A histidine sits on one helix of the target, a LuxR C-terminal-related transcriptional regulator from Collinsella. Its ring makes it a versatile residue, able to donate or accept a hydrogen bond and to lie flat against other side chains. The binder is an antibody Fv, numbered sequentially along each chain. Its residues are marked heavy or light, and all others belong to the target. Every complex here is a computer model, and every binding outcome is a prediction drawn from such models.

Target: MNDQSFKNVPNDYKLSNREAEVLRLVVLGKSNQEIADELFLAVDTVKTHIHNILVKTEQQNRTTLILHFWKR

Starting design: VH: EVQLVESGGGLVQPGGSLRLSCAASGFTYSSYSIHWVRQAPGKGLEWVASINLVTGRTSYADSVKGRFTISADTSKNTAYLQMNSLRAEDTAVYYCARYDLTELVDDDDFTRVPFAYWGQGTLVTVSS VL: DIQMTQSPSSLSASVGDRVTITCRASQSIYDALAWYQQKPGKAPKLLIYSASRLQSGVPSRFSGSRSGTDFTLTISSLQPEDFATYYCQQDYNNIITFGQGTKVEIK

The two are predicted to dock like this:
């Protein structure tokens, strides 16, 4: 997947900039701790972002989130 | 405790309309959707419609598209099903059910928990 | 739409029997499957979600499993209170589909 495929995702799902960044790293297969380390966030903050992403994008879980957005 | 209470069922002629209500109480967490599931007498469960209470997005079964409209008033924790152009095959007990959009499992994963909470059902009879 | 084919449509069994009910999805739904129990005159009760996760308060004799698009509900030792109709339900694509149900009767 390339960064071009994520240009319109924040607008399509009303994701915050931080949520979009977290989503990109989830799709790249990063763990919550890896995302927290990369973005300088607490792990619980990353979990909150993932919660909001799943609700906004209407995805079941981490696996379906990856599968849905990998093809974009 | 989470409770769901349906109301608005009754007898109506073909072509008529009814509005069902689903009042939720006992929980203020807003990351869920409300669904309507119906069951014709002696038959199985059929999903009808949903509304995501966070995003406002709706979905409908093909059998009711264009005739039924789901809506919500989040200030009252209530969802509505407006049923128009009713047909005999719409005769059923209508349940509202709560669908939890995220549940933390295994410490750091989220999953959906479908229909853990249901109302008692309200009967809609469409008959001339 | 994704179709769920549930089998058998009914069965009779004795207390203590191992009972198996299956659902087949018309396409891959991963683990997006739930099982419900419904007794006459009552709303359905969630037993299993995410294919194999036991809902809180449900006895451990109930279990769920998946092999590809085939899903199984197992009651390891049937009890008199397990007389009911059982439904599978998929929710992979935000469109909900139920199986047609399996009526379990106690001999």
């Amino acid at each position: 997947m390339n960064d071009q495929s994520f240009k319109n995702v924040p607008n399509d799902y009303k994701l915050s900039n931080r949520e979009a960044e977290v989503l990109r790293l989830v799709v790249l297969g990063k763990s919550n701790q890896e995302i927290a380390d990369e973005l300088f966030l607490a792990v619980d903050t990353v979990k909150t972002h993932i919660h909001n992403i799943l609700v906004k994008t209407e995805q079941q879980n981490r696996t379906t989130l990856i599968l849905h957005f990998w093809k974009r | 405790e989470v409770q769901l209470v349906e109301s608005g069922g009754g007898l109506v002629q073909p072509g008529g309309s009814l509005r069902l209500s689903c009042a939720a109480s006992g929980f203020t967490y807003s990351s869920y959707s409300i669904h309507w599931v119906r069951q014709a007498p002696g038959k199985g469960l059929e999903w009808v419609a949903s509304i995501n209470l966070v995003t406002g997005r709706t979905s409908y079964a093909d059998s009711v598209k264009g005739r039924f409209t789901i809506s919500a008033d989040t200030s009252k924790n209530t969802a509505y099903l407006q049923m128009n152009s009713l047909r005999a095959e719409d005769t059923a007990v209508y349940y509202c059910a709560r669908y939890d959009l995220t549940e933390l499992v295994d410490d750091d994963d989220f999953t959906r928990v479908p229909f853990a909470y249901w109302g008692q059902g309200t009967l809609v009879t469409v008959s001339s | 739409d994704i179709q769920m084919t549930q089998s058998p449509s009914s069965l009779s069994a004795s207390v203590g029997d191992r009972v198996t009910i299956t659902c087949r999805a018309s396409q891959s739904i991963y683990d997006a499957l739930a099982w419900y129990q419904q007794k006459p005159g009552k709303a359905p009760k969630l037993l299993i979600y995410s294919a194999s996760r036991l809902q809180s308060g449900v006895p451990s004799r109930f279990s769920g499993s998946r092999s590809g698009t085939d899903f199984t509900l197992t009651i390891s030792s049937l009890q008199p209170e397990d007389f009911a109709t059982y439904y599978c339900q998929q929710d992979y694509n935000n469109i909900i589909t139920f199986g047609q149900g399996t009526k379990v009767e106690i001999k």

## Design 1: heavy R57F + R112N

These changes replace arginines in CDR-H2 and CDR-H3 with an aromatic ring and a short amide. The starting design has no reliable modelled pose, so neither arginine has known contacts.

Probably, the pair leaves the binder binding less tightly. Its position is still uncertain, so contacts cannot explain the result. The start remains the working design.

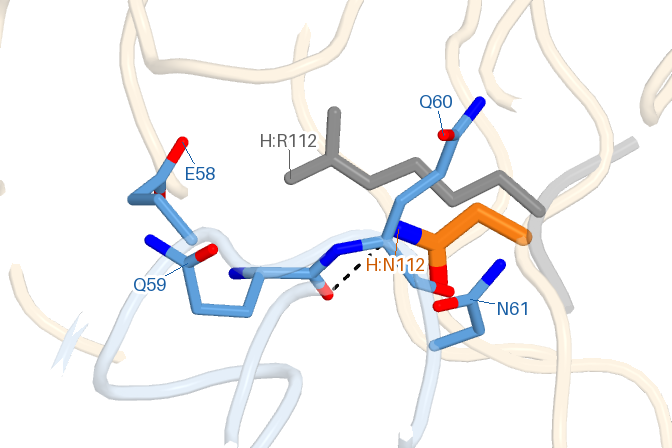
Heavy R112N near target E58, Q59, Q60 and N61, with the old side chain gray, the new one orange and target residues blue. These views use one predicted model apiece and draw its polar contacts as dashes; the discussion ignores those that don't recur across predictions.

## Design 2: heavy S31R

A small CDR-H1 serine, with no dependable contacts to go on, becomes a long, positive arginine.

The change is predicted to strengthen binding. A pose now emerges in which heavy R31 lies against H51 and hydrogen-bonds to it. Arginine's reach and flat, polar tip plausibly suit the histidine ring. This becomes the working design.

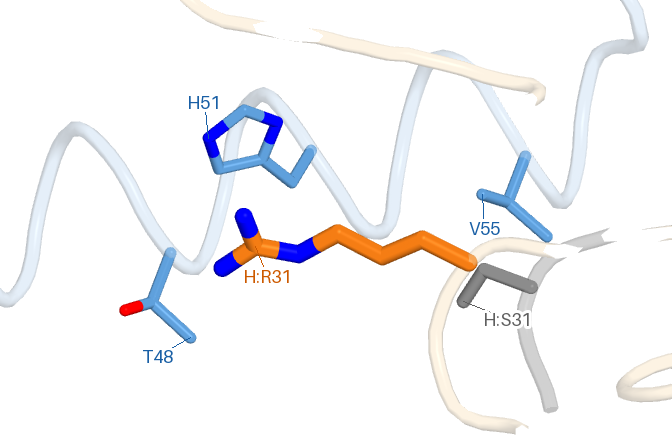
Heavy S31R with target T48, H51 and V55.

## Design 3: heavy D108R + R112Y

In CDR-H3, heavy D108 rests against target S31 and N32, hydrogen-bonds to N32, and uses its backbone to bond to R62. Heavy R112 bonds to the backbone of E58 and lies along Q60.

Provided both changes are present, the binder's hold is expected to loosen. No trustworthy pose remains. A positive charge near R62 may be unwelcome, or tyrosine may fit poorly beside Q60. Neither change is kept.

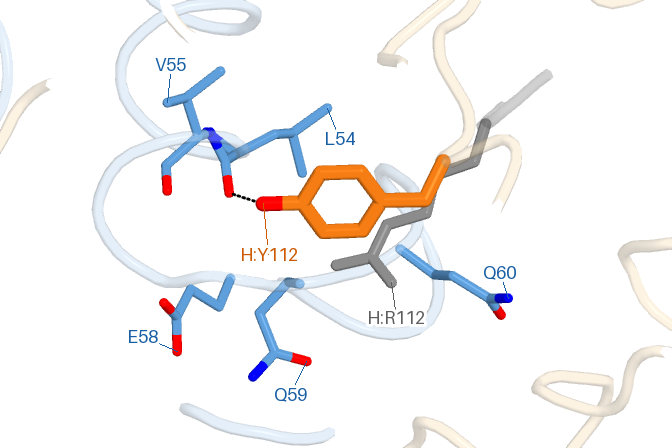
Heavy R112Y with target L54, V55, E58, Q59 and Q60.

## Design 4: heavy D100E + L101Y

Both positions are in CDR-H3. Heavy D100 has no consistent contact with the target, while heavy L101 leans on V55.

Probably, the pair leaves the binder binding much more tightly. Heavy E100 still has no regular partner, but heavy Y101 packs against H51, L54 and V55 and hydrogen-bonds to the backbones of L54 and Q59. Tyrosine seems suited to this spot, with a ring for the helix surface and a hydroxyl for exposed backbone, though the changes are not tested apart.

The pose also shifts. Heavy R31 gains a bond to target N52, heavy N52 gains one to E58, and heavy V54 meets K56. Heavy R57 loses its salt bridge with E58, and heavy T102 its bond to H51. Both changes enter the working design.

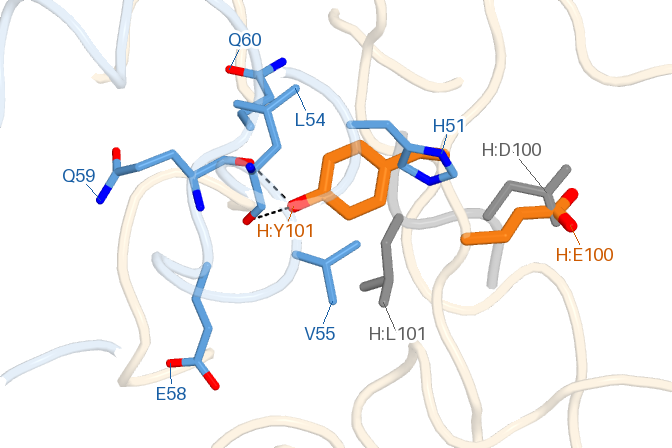
Heavy L101Y + D100E with target H51, L54, V55, E58, Q59 and Q60.

## Design 5: light Y30K + N94E

Light Y30, in CDR-L1, rests on L67. Light N94, in CDR-L3, sits against E58 and hydrogen-bonds to it.

The pair is predicted to weaken binding greatly, and the model cannot place the binder reliably. Lysine brings a charge to a hydrophobic contact and glutamate faces another acid, so either could be responsible. The working design stands.

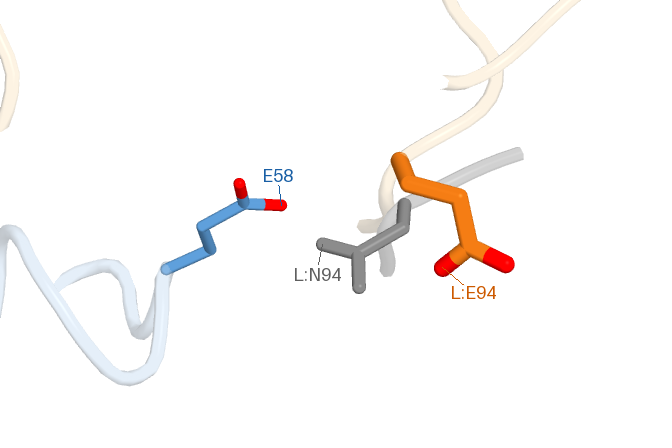
Light N94E with target E58.

## Design 6: heavy T55E + Y101R

Heavy T55, in CDR-H2, touches K56 and makes a backbone hydrogen bond to K14. Heavy Y101 covers H51, L54 and V55 and bonds to the target backbone.

With these changes, the predicted hold loosens sharply, and no clear pose survives. Glutamate near lysines looks attractive on paper, but any benefit may be outweighed by putting charged arginine on a largely nonpolar patch. Both are discarded.

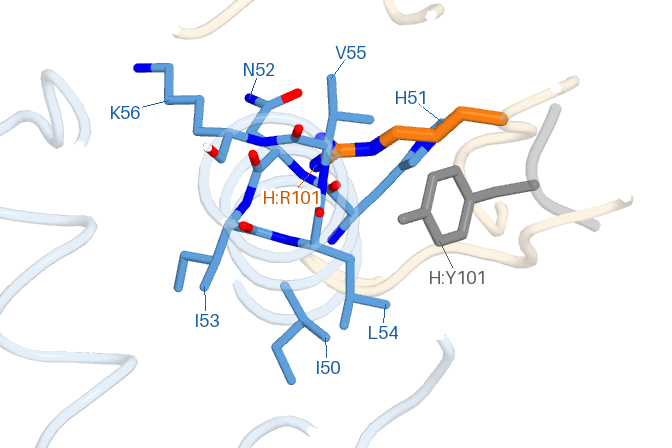
Heavy Y101R, laid onto the earlier design's pose, with target I50 through K56.

## Design 7: heavy Y101F + light A32Y

Phenylalanine keeps the ring that heavy Y101 lays on the helix but lacks the hydroxyl available to the L54 and Q59 backbones. Light A32, in CDR-L1, only grazes Q60.

Probably, the pair leaves the binder binding far less tightly. Its pose becomes uncertain. The hydroxyl may matter, but a bulky tyrosine crowding Q60 could also account for the loss. The working design is unchanged.

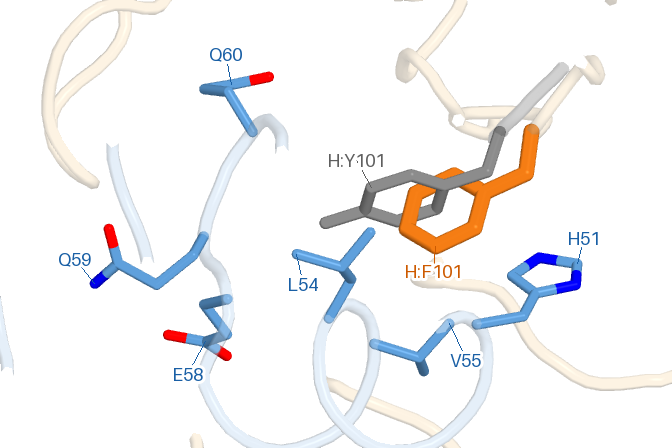
Heavy Y101F with target H51, L54, V55, E58, Q59 and Q60.

## Design 8: heavy R57K

Heavy R57 now lies against Y13. Lysine keeps its charge but has a smaller tip.

The change leaves predicted binding about the same. Heavy K57 forms a salt bridge with E58 in place of the Y13 contact, while heavy R31 loses its bond to H51. The gains and losses appear to cancel, so arginine stays.

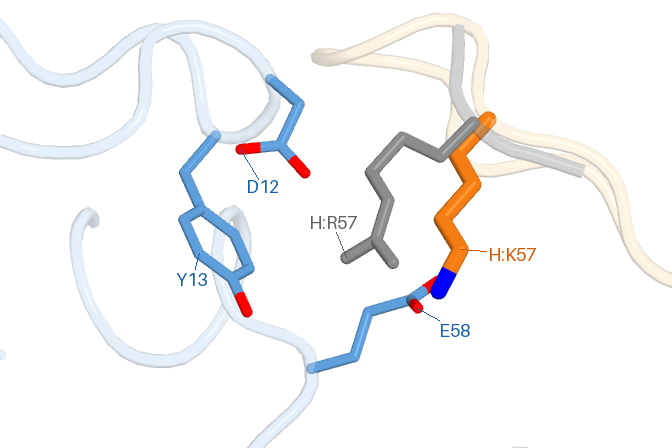
Heavy R57K with target D12, Y13 and E58.

## Design 9: heavy N52E + V54I

In CDR-H2, heavy N52 hydrogen-bonds to E58 and the backbone of V55. Heavy V54 nestles against V55 and K56.

Provided both changes are present, the hold is expected to loosen considerably. The binder adopts a different pose, where heavy E52 has no lasting contact and heavy I54 just brushes L67. Glutamate lacks asparagine's hydrogen-bond donor and may repel E58, although the larger isoleucine could contribute. The pair is dropped.

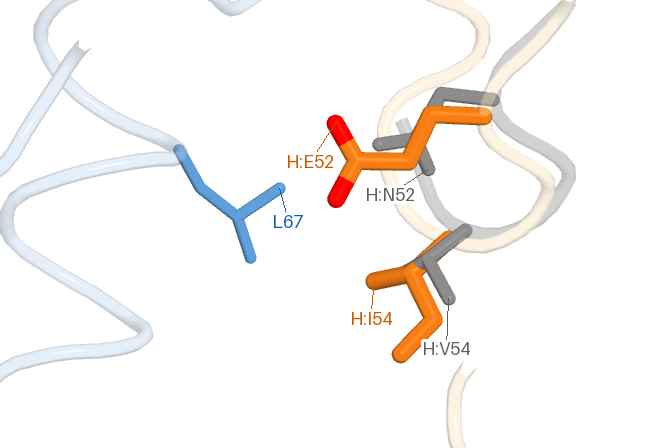
Heavy V54I + N52E with target L67, the old binder laid onto the new pose.

## Design 10: heavy Y101E + light Y30M

This design replaces the tyrosine on H51, L54 and V55 with an acid, and the tyrosine on L67 with a flexible hydrophobic chain.

Probably, the binder now binds much less tightly, and no dependable pose is found. Glutamate seems a poor cover for leucine and valine, especially with E58 nearby, while methionine's share is unknown. Both tyrosines stay.

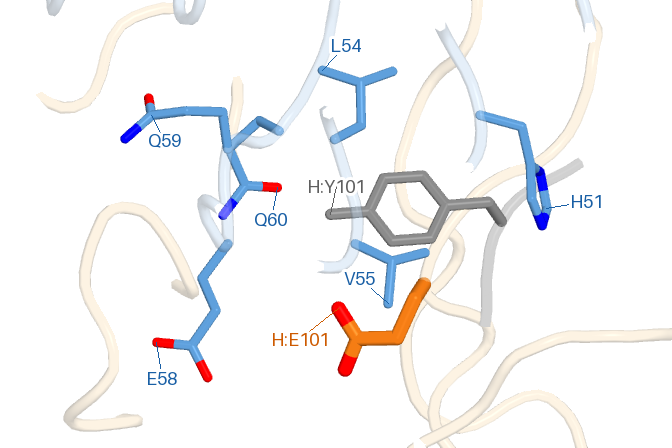
Heavy Y101E with target H51, L54, V55, E58, Q59 and Q60.

## Design 11: heavy R112N + light D91S

Heavy R112 bonds to the backbone of E58, packs along Q60 and pairs with it backbone to backbone. Light D91, in CDR-L3, makes only glancing contact with Q60.

The pair is predicted to weaken binding severely, leaving the pose unresolved. Asparagine may be too short to follow this target loop as arginine does, though the light change could matter too. Neither is carried forward.

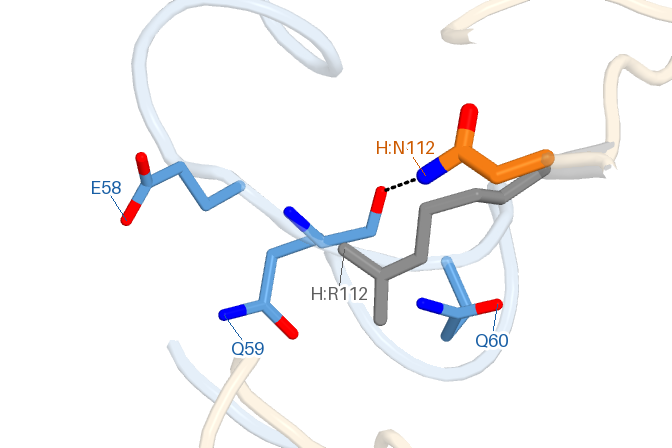
Heavy R112N with target E58, Q59 and Q60.

## Design 12: heavy D109Q

Heavy D109, in CDR-H3, sits against R62. Glutamine is longer and neutral.

With this change, the predicted hold stays much as it is. Heavy Q109 keeps the contact and adds a hydrogen bond to R62. Elsewhere, heavy T55 meets Y13 and heavy R57 forms a salt bridge with D12. These additions may merely offset the lost charge attraction. Aspartate is retained.

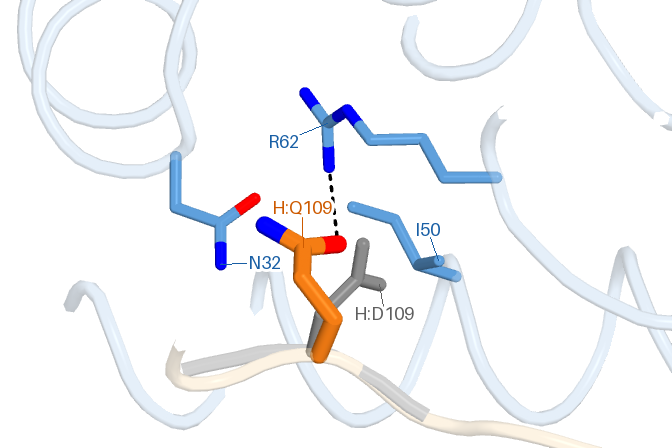
Heavy D109Q with target N32, I50 and R62.

## Design 13: heavy Y101N + light D31S

Heavy Y101 spans H51, L54 and V55, with bonds to the L54 and Q59 backbones. Light D31, in CDR-L1, skims Q60.

Probably, the pair leaves the binder binding less tightly. Heavy N101 reaches only H51, and heavy R31 loses its bond to that histidine. Light S31 skims Q60 as before, so the shrunken footprint at heavy 101 is the likelier cause. The working design stands.

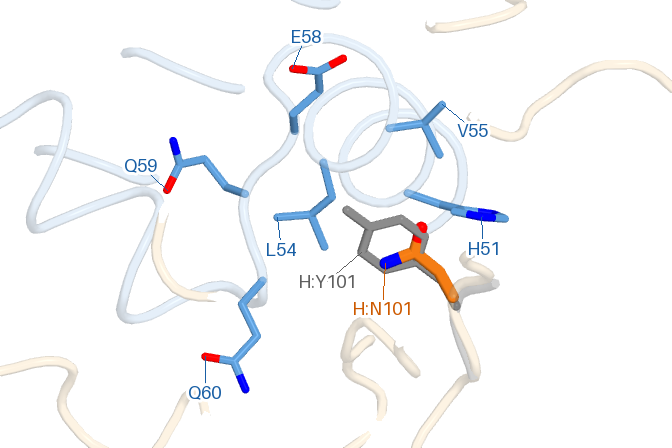
Heavy Y101N with target H51, L54, V55, E58, Q59 and Q60.

## Design 14: heavy Y101A + light N94M

Alanine removes the ring that heavy Y101 sets against the helix. Methionine replaces the amide of light N94, which bonds to E58.

The pair greatly weakens predicted binding. Heavy A101 scarcely reaches H51, and light M94 touches E58 without a hydrogen bond. Heavy R31 loses its bond to target N52, heavy R112 its bond to the E58 backbone, and heavy E103 its salt bridge with K47. A new salt bridge from heavy D109 to R62 and contact between heavy R112 and Q59 apparently cannot compensate. Both changes are set aside.

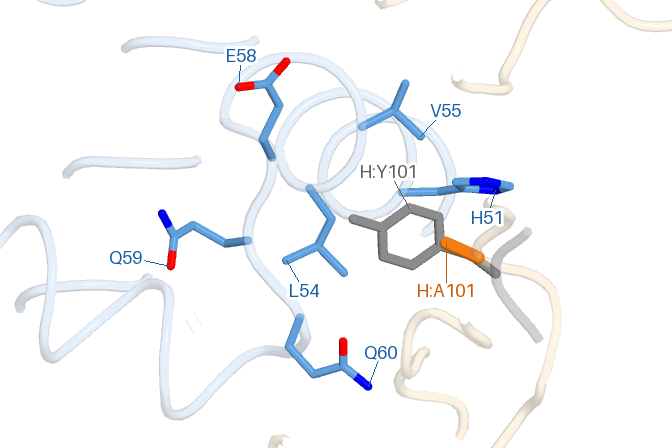
Heavy Y101A with target H51, L54, V55, E58, Q59 and Q60.

## Design 15: heavy Y101K + D108F

Heavy Y101 lies over H51, L54 and V55. Heavy D108 now forms a salt bridge with K47 and a backbone hydrogen bond to N32.

Provided both changes are present, the hold is expected to loosen greatly. The model offers no convincing pose. Lysine lacks tyrosine's broad face and phenylalanine cannot form a salt bridge, so either may be costly. Neither is kept.

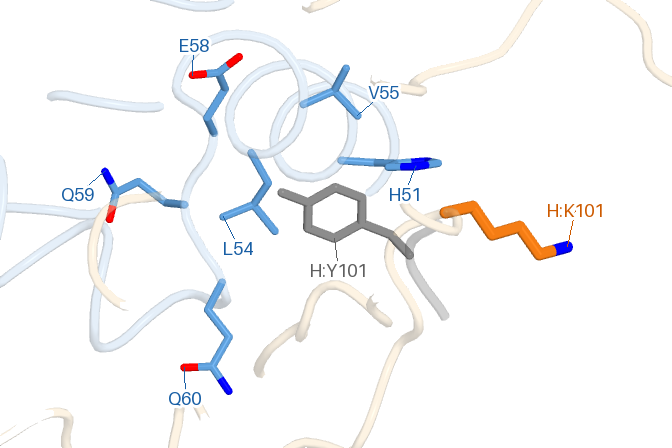
Heavy Y101K, laid onto the earlier design's pose, with target H51, L54, V55, E58, Q59 and Q60.

## Design 16: heavy F110W + R112K

Heavy F110, in CDR-H3, rests on K47 and H51. Heavy R112 runs along Q60 and bonds to the E58 and Q60 backbones.

Probably, the pair leaves the binder binding more tightly. Heavy W110 packs against I50, H51 and L54 and hydrogen-bonds to the backbone of K47, while heavy K112 preserves arginine's contacts. Tryptophan's larger ring and NH donor offer a plausible explanation, though neither change is tested alone.

Heavy Y32 now meets H51 and V55 and bonds to H51. Heavy R31 loses its bonds to H51 and target N52, and heavy D108 its bond to N32. This becomes the working design.

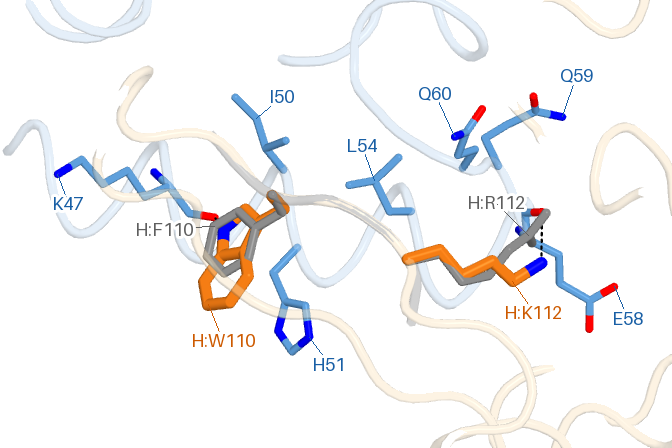
Heavy F110W + R112K with target K47, I50, H51, L54, E58, Q59 and Q60.

## What the target wants

Design 16 is the best overall, carrying heavy S31R + D100E + L101Y + F110W + R112K. It has a confidently modelled interface and is predicted to bind far more tightly than the start.

Final design: VH: EVQLVESGGGLVQPGGSLRLSCAASGFTYSRYSIHWVRQAPGKGLEWVASINLVTGRTSYADSVKGRFTISADTSKNTAYLQMNSLRAEDTAVYYCARYEYTELVDDDDWTKVPFAYWGQGTLVTVSS VL: DIQMTQSPSSLSASVGDRVTITCRASQSIYDALAWYQQKPGKAPKLLIYSASRLQSGVPSRFSGSRSGTDFTLTISSLQPEDFATYYCQQDYNNIITFGQGTKVEIK

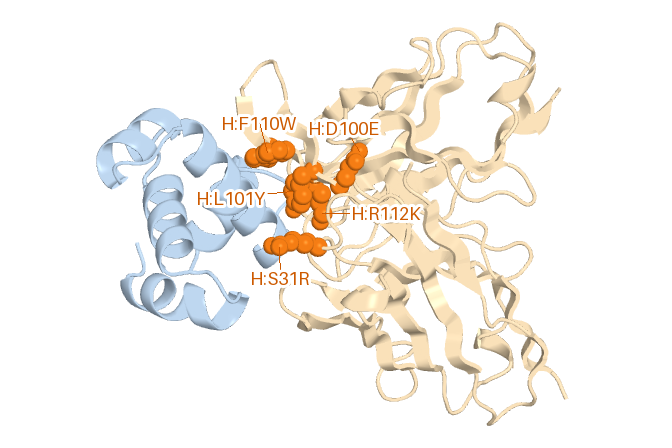
The whole final complex, with the target pale blue, the binder pale orange and side chains that differ from the start as orange spheres.

The predictions favor aromatic side chains that can also hydrogen-bond, gathered around H51 and its neighbors I50, L54 and V55. Heavy Y32, Y101 and W110 fill this role. Every design that replaces heavy Y101 fares worse, although each carries a second change. Heavy R31 helps early but no longer contacts the target in the final model.

Around this core, the models favor neutral donors for E58, supplied by heavy S33 and N52, and a long, positive side chain at heavy 112 beside the E58 to Q60 loop. Acids at heavy 103 and 108 pair with K47, and heavy D109 pairs with R62. Heavy V54 and T55 cover K56, light Y30 covers L67, and light S50 bonds to Q60. The edges allow some freedom, with lysine tolerated at heavy 57 and glutamine at heavy 109.

With the caution that these changes come in pairs, the predictions argue against acids facing E58, small or charged residues at heavy 101, asparagine or tyrosine at heavy 112, and removing the acid at heavy 108.